Q: The target is a monooxygenase with this sequence: MGKTFLYTEIQAAVPFDQFDWHQVNTALKTAPGLIRKTWLSGIGTHTIGGFYEFDSAENALAFAQGPFAEEARRAGAPATTRLFDGDIVKDASIDLNSPYYT

The starting binder is a nanobody: EVQLVESGGGLVQPGGSLRLSCAASGFTGSIYGMAWYRQAPGKGRELVAGIGFFGSTDYADSVKGRFTISRDNAKNTLYLQMNSLRPEDTAVYYCAARVYYGGRPSGDVDYWGQGTLVTVSS

Predicted starting complex, target first:
Amino acid sequence: MGKTFLYTEIQAAVPFDQFDWHQVNTALKTAPGLIRKTWLSGIGTHTIGGFYEFDSAENALAFAQGPFAEEARRAGAPATTRLFDGDIVKDASIDLNSPYYT
Amino acid sequence: EVQLVESGGGLVQPGGSLRLSCAASGFTGSIYGMAWYRQAPGKGRELVAGIGFFGSTDYADSVKGRFTISRDNAKNTLYLQMNSLRPEDTAVYYCAARVYYGGRPSGDVDYWGQGTLVTVSS
């Protein structure tokens, strides 16, 4: 139940430069257990995504099943989520200067 | 304590416009979805418009092109711009919120406002 990465991707109705990320970031600052996020813009896929760091698998899963799943359902858009164990990869990630470990 | 407070309802003639507001406060969790529902006399409560965490919107077929949902997350405020109003739009309009606290979300509306009456009549 430690450091967990969440990858998301969803078919976008608009390109990222037309997307109101300020509103989303304001809401994201309230998401339980969210440590940081890097926004992703798909190359050639017409998608918007995120690479999130959460403090636990439980909090990562809750976000994926709540806010993100509801968004995908409302948009009627194809979407992907995947969870990754962030602890087991620590030493390998630090060796390549990952910003997610201090 | 959680509060959703609607405002902006009233009496308007057909073809007119109204803008509803819903101020949200007192949440200890994260609001991940908000919506407007309405209930006409003798009818069940129906979804009018919803907006998701990432800004996607959906609308009931009966209001598409006439109503616009929007939000200001910095103010925790939800809006419904209602244009080209018809007598059939007469109802009590309710603000609804879905919230999660770090556990698995229920998937249902967690909180309701008290409602604001909209009457569309000549």

How does it sit?

A: Every structure and binding outcome here is a computational prediction, not an assay result. Numbering is sequential along each chain, without an antibody scheme. The binder's CDR2 loop sets F53 and F54 against a hydrophobic patch and reaches target E71 and R74. CDR1 meets target T30 and P67, while CDR3 extends from target P32 to E70.

Q: After S to F at position 30 and G to D at position 33, does the binder attach better?

A: Yes, it is predicted to, and this variant becomes the incumbent. In CDR1, F30 trades serine's hydrogen bond to target T30 for nonpolar contact with target A27, L28, A31, F63 and P67. D33 forms a salt bridge with target R74, where glycine has no steady partner. Either change could supply the gain.

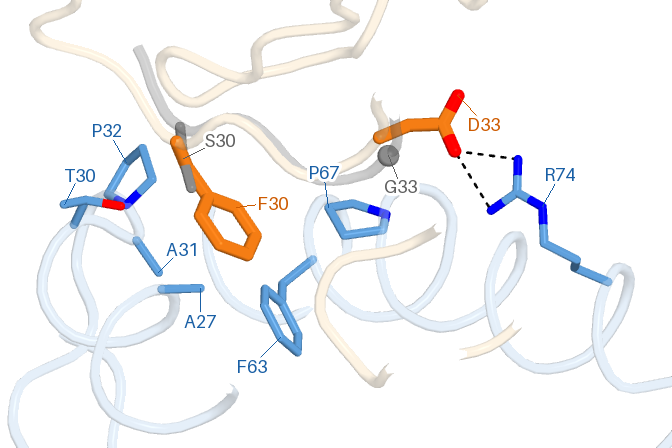
S to F at position 30 and G to D at position 33, with old side chains gray, new ones orange and target residues, including T30, F63 and R74, blue. Each close-up shows one of several predicted models, with close polar atoms joined by dashes; the discussion ignores those that don't recur across predictions.

Q: Is D to W at position 58, with R to V at position 98, neutral?

A: No, it is predicted to be very detrimental. W58 still touches target R74 but loses the salt bridges to R73 and R74, and V98 loses the one to target E70. The pose shifts, plausibly because those charge pairs help position the binder.

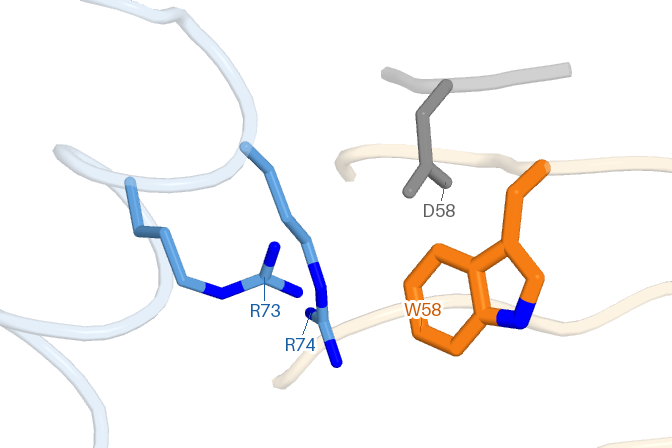
D to W at position 58, beside target R73 and R74.

Q: Which way do G to N at position 29 and Y to F at position 32 shift affinity?

A: Downward, in the prediction. Position 29 only grazes target T30 either way. F32 keeps target P67 and adds E70, while binder F30 loses target L28. These small differences don't clearly explain the drop.

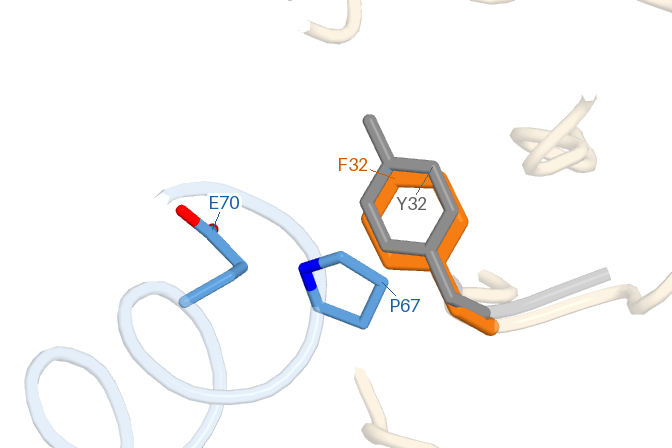
Y to F at position 32, beside target P67 and E70.

Q: Would ordering S to H at position 56 with D to Q at position 58 give me a better binder?

A: No, predicted binding is about equivalent, so the incumbent stays. H56 preserves serine's hydrogen bonds to target E71. Q58 replaces the salt bridges to target R73 and R74 with hydrogen bonds, suggesting that a neutral polar partner can serve there.

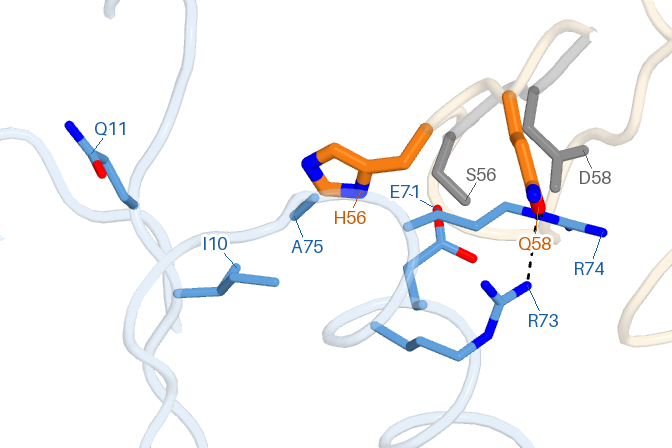
S to H at position 56 and D to Q at position 58, near target E71, R73 and R74.

Q: Do F to S at position 53 and T to M at position 57 improve complementarity?

A: No, modelled binding worsens. F53 nestles against target V24, L28, F63 and P67, a space serine is probably too small and polar to fill. Position 57 stays at the fringe of target R74.

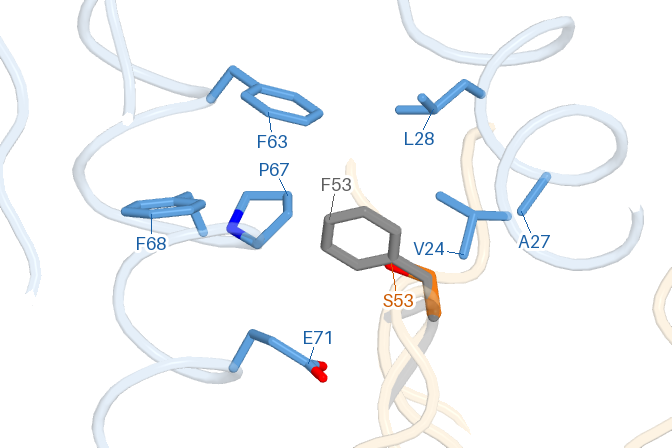
F to S at position 53, among target V24, L28, F63 and P67.

Q: Is S to Q at position 56, with T to W at position 57, an upgrade?

A: No, a large predicted downgrade. In the incumbent, S56 hydrogen-bonds to target E71 and T57 skims target R74. Two larger neighbours may crowd this stretch, but the variant has no reliable placement to show it.

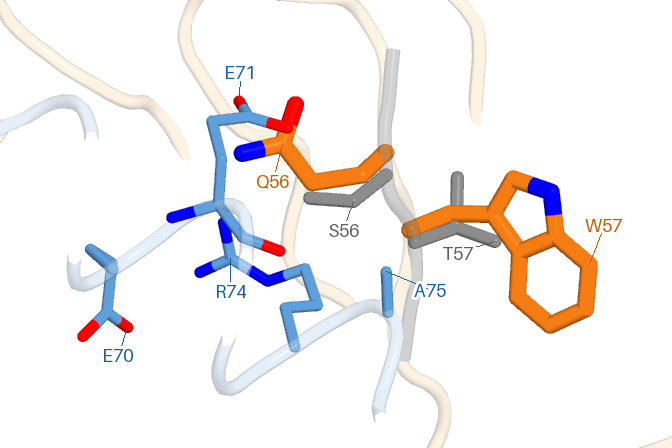
S to Q at position 56 and T to W at position 57, overlaid on the incumbent's pose near target E71 and R74.

Q: After F to M at position 54 and T to I at position 57, does it attach better?

A: No, predicted attachment is about as before, and neither change is kept. M54 loses the ring's contacts with target I10, F19, W39 and I48, but retains V24 and E71 and adds F68. A flexible hydrophobic chain apparently suffices. I57 remains peripheral.

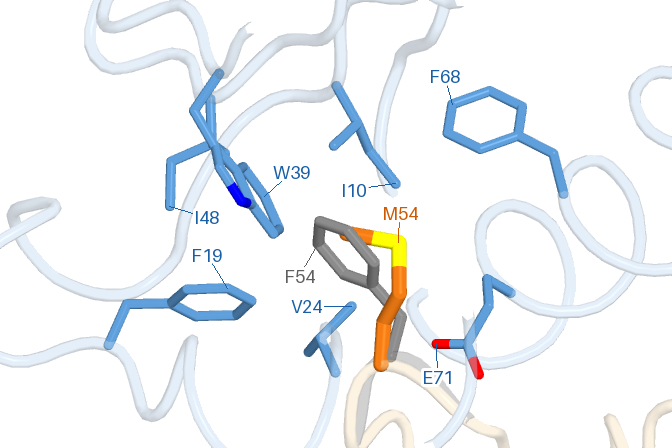
F to M at position 54, among target F19, V24, W39 and F68.

Q: Is F to S at position 30, with Y to F at position 100, neutral?

A: No, it is computed to be detrimental. S30 regains its hydrogen bond to target T30 but gives up the hydrophobic patch. F100 keeps tyrosine's partners and adds target F63, so the missing ring at position 30 is the likelier cause.

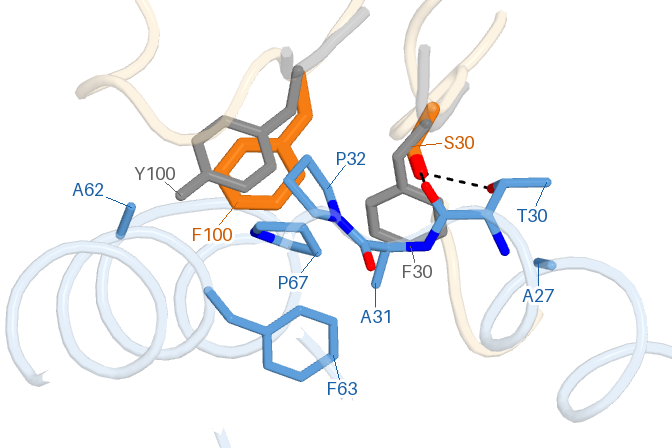
F to S at position 30 and Y to F at position 100, near target T30, P32, F63 and P67.

Q: Where does affinity go with F to M at position 53 and S to G at position 56?

A: Neither way, by prediction, so the incumbent stands. M53 still reaches target L28, F63 and P67. G56 loses serine's side-chain contacts but holds the backbone hydrogen bond to target E71, which may be the more important interaction.

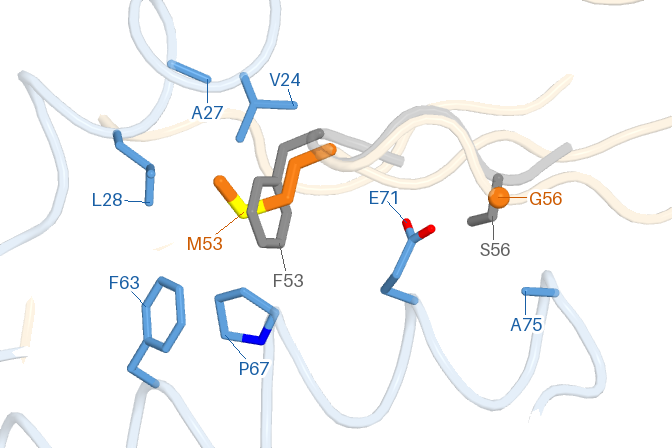
F to M at position 53 and S to G at position 56, near target L28, F63 and E71.

Q: Would G to I at position 52 with T to V at position 57 give me a better binder?

A: No, one predicted to be far worse, with no dependable bound arrangement. G52 lies just within reach of target E71 and R74, and a branched side chain may not fit. Since position 57 accepts isoleucine in an earlier variant, valine seems less suspect.

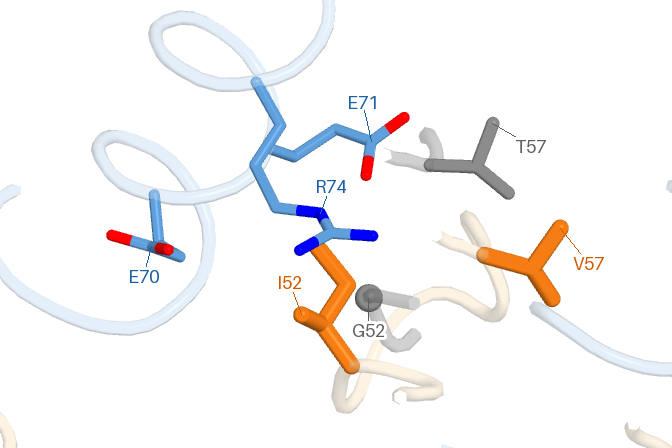
G to I at position 52 and T to V at position 57, near target E70, E71 and R74.

Q: Do F to N at position 54 and G to I at position 103 improve the fit?

A: No, predicted binding worsens sharply, and the pose is uncertain. Polar asparagine probably suits F54's surroundings, including target I10, F19 and W39, poorly. Isoleucine could also crowd target N59 and A62, which G103 only brushes.

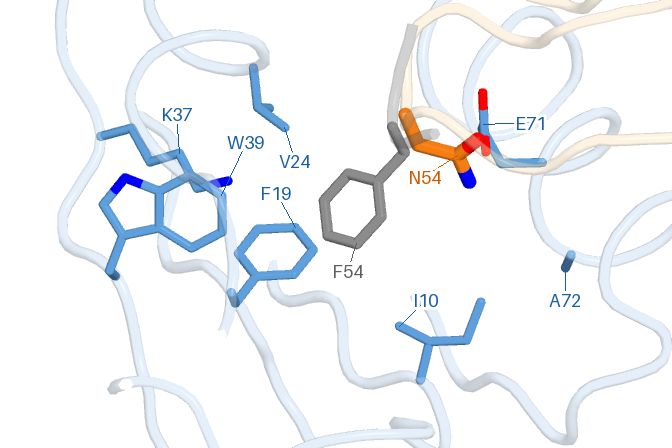
F to N at position 54, overlaid on the incumbent's pose near target I10, F19 and W39.

Q: Is F to H at position 53, with G to W at position 103, an upgrade?

A: No, a steep downgrade in predicted binding, without a trustworthy pose. Histidine brings polarity to F53's site by target L28 and F63, while tryptophan adds bulk near target N59 and A62. Either could be responsible.

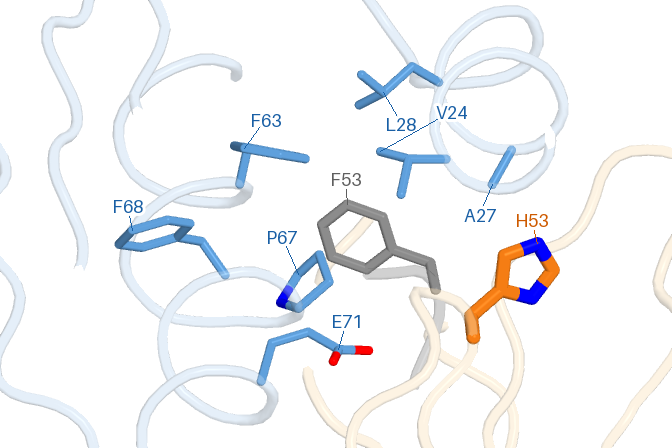
F to H at position 53, among target L28, F63 and P67.

Q: After F to N at position 53 and T to V at position 57, does it attach better?

A: No, it is expected to attach far less well. N53 rests only against target A27, abandoning the ring's hydrophobic partners and the backbone hydrogen bond to target E71. V57 stays marginal, which points to position 53.

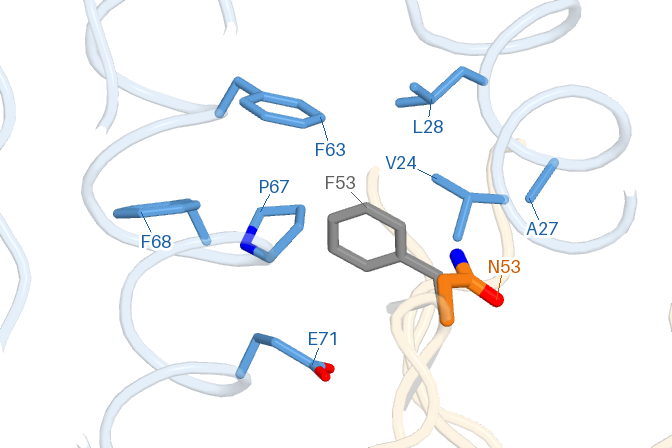
F to N at position 53, near target A27, L28, F63 and E71.

Q: Is G to R at position 52, with D to S at position 58, neutral?

A: No, it is strongly detrimental in the prediction, and the binder sits differently. R52 gains salt bridges to target E70 and E71 but approaches the positive R74, while S58 loses hold of target R73 and R74. The new charge pairs apparently cannot compensate for the disturbed fit.

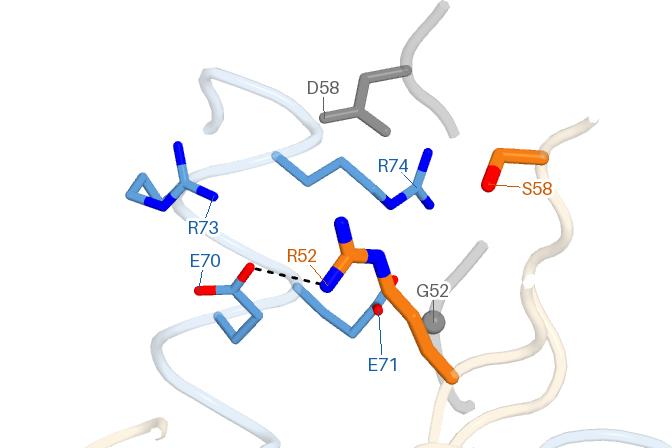
G to R at position 52 and D to S at position 58, near target E70, E71, R73 and R74.

Q: Which way do R to K at position 98 and V to Y at position 109 move affinity?

A: Upward, by prediction, making this the incumbent. K98 keeps the salt bridge to target E70 without arginine's closeness to target R74, possibly easing repulsion. Y109 just reaches that same R74, whereas valine has no steady contact. The two contributions can't be separated.

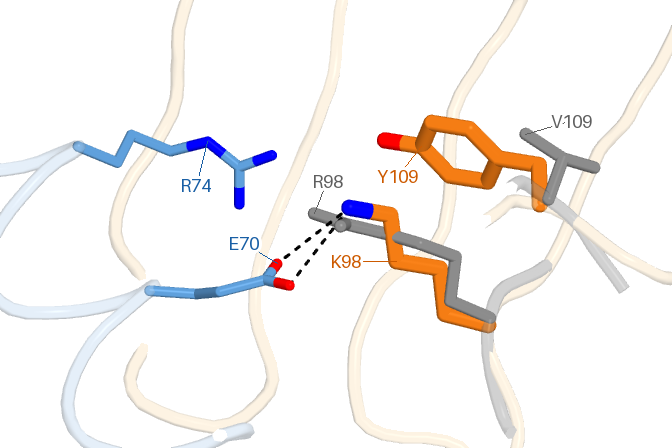
R to K at position 98 and V to Y at position 109, beside target E70 and R74.

Q: Would ordering F to W at position 53 with F to M at position 54 give me a better binder?

A: Yes, a better predicted binder, and both changes carry forward. W53 retains phenylalanine's partners, adds target F68 and hydrogen-bonds to the backbone of target P67. M54 covers less than F54 but keeps target F19 and E71. Methionine there appears in an earlier neutral variant, so the larger ring, with its NH donor, probably drives the gain.

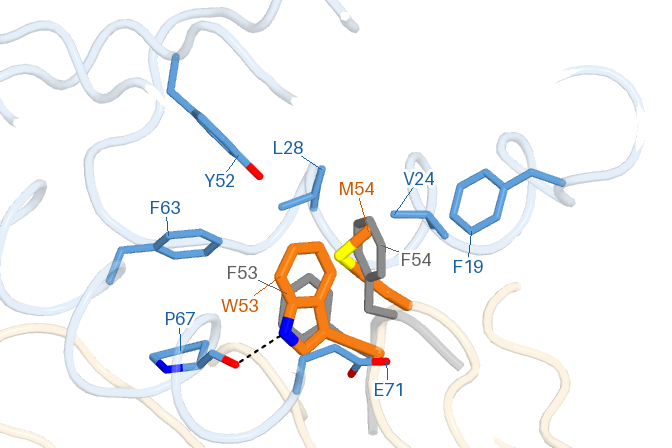
F to W at position 53 and F to M at position 54, among target F19, L28, F63 and P67.

Q: Do D to N at position 33 and P to Q at position 105 improve complementarity?

A: No, modelled binding is essentially unchanged, and the incumbent remains. N33 swaps the salt bridge to target R74 for a hydrogen bond and removes a negative charge near target E70, effects that may cancel. Position 105 hardly engages the target either way.

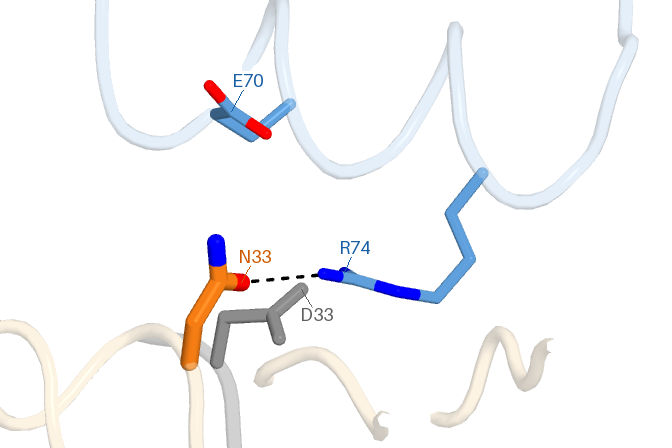
D to N at position 33, beside target E70 and R74.

Q: Is F to H at position 30, with Y to K at position 101, an upgrade?

A: No, a predicted downgrade. H30 gains hydrogen bonds to target T30 and the A27 backbone but loses target L28 and F63. Position 101 only skims target P32 before and after, so reduced hydrophobic contact at position 30 is the likelier explanation.

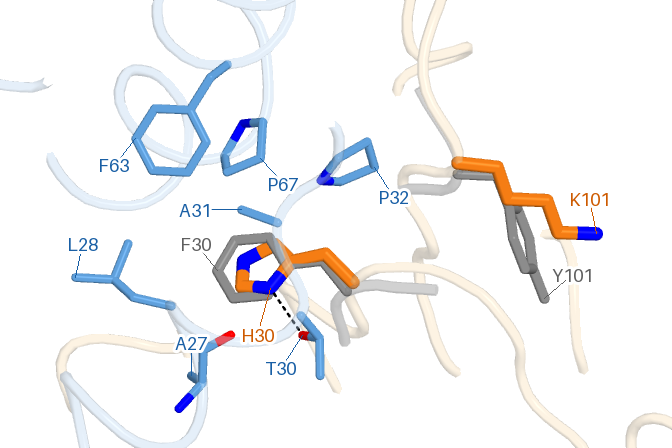
F to H at position 30 and Y to K at position 101, near target A27, T30, P32 and F63.

Q: Which design comes out best overall?

A: The incumbent carrying F30, D33, W53, M54, K98 and Y109: EVQLVESGGGLVQPGGSLRLSCAASGFTGFIYDMAWYRQAPGKGRELVAGIGWMGSTDYADSVKGRFTISRDNAKNTLYLQMNSLRPEDTAVYYCAAKVYYGGRPSGDYDYWGQGTLVTVSS

It is predicted to bind far better than the start, with a confidently modelled interface.

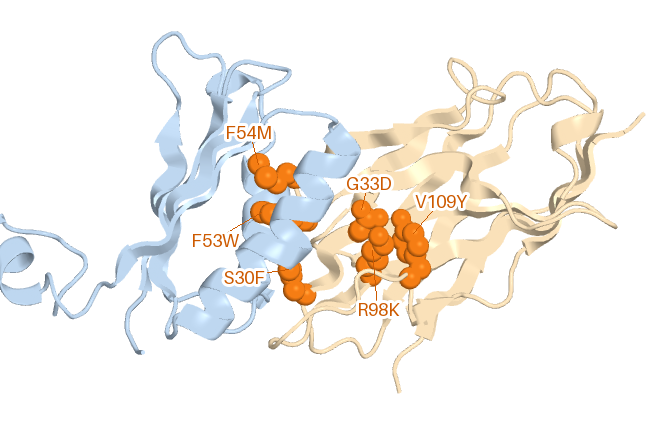
The whole final complex, with the target pale blue, the binder pale orange and side chains that differ from the start as orange spheres.

Q: What does this target want from a binder?

A: The predictions favor large hydrophobic side chains at binder positions 30 and 53, best seen with F and W respectively, against target L28, F63 and P67. Position 54 accepts F or M, and the CDR2 backbone holds target E71 through hydrogen bonds. Beside this core, they favor a positive residue at position 98 for target E70, and acidic or neutral polar residues at 33 and 58 for target R74, which binder Y109 also hydrogen-bonds.

Because the changes come in pairs, the warnings are inferences: avoid polar replacements at 30, 53 and 54, bulk in place of the glycines at 52 and 103, large side chains at 56 and 57 together, and stripping the charge pairs from 58 and 98 at once.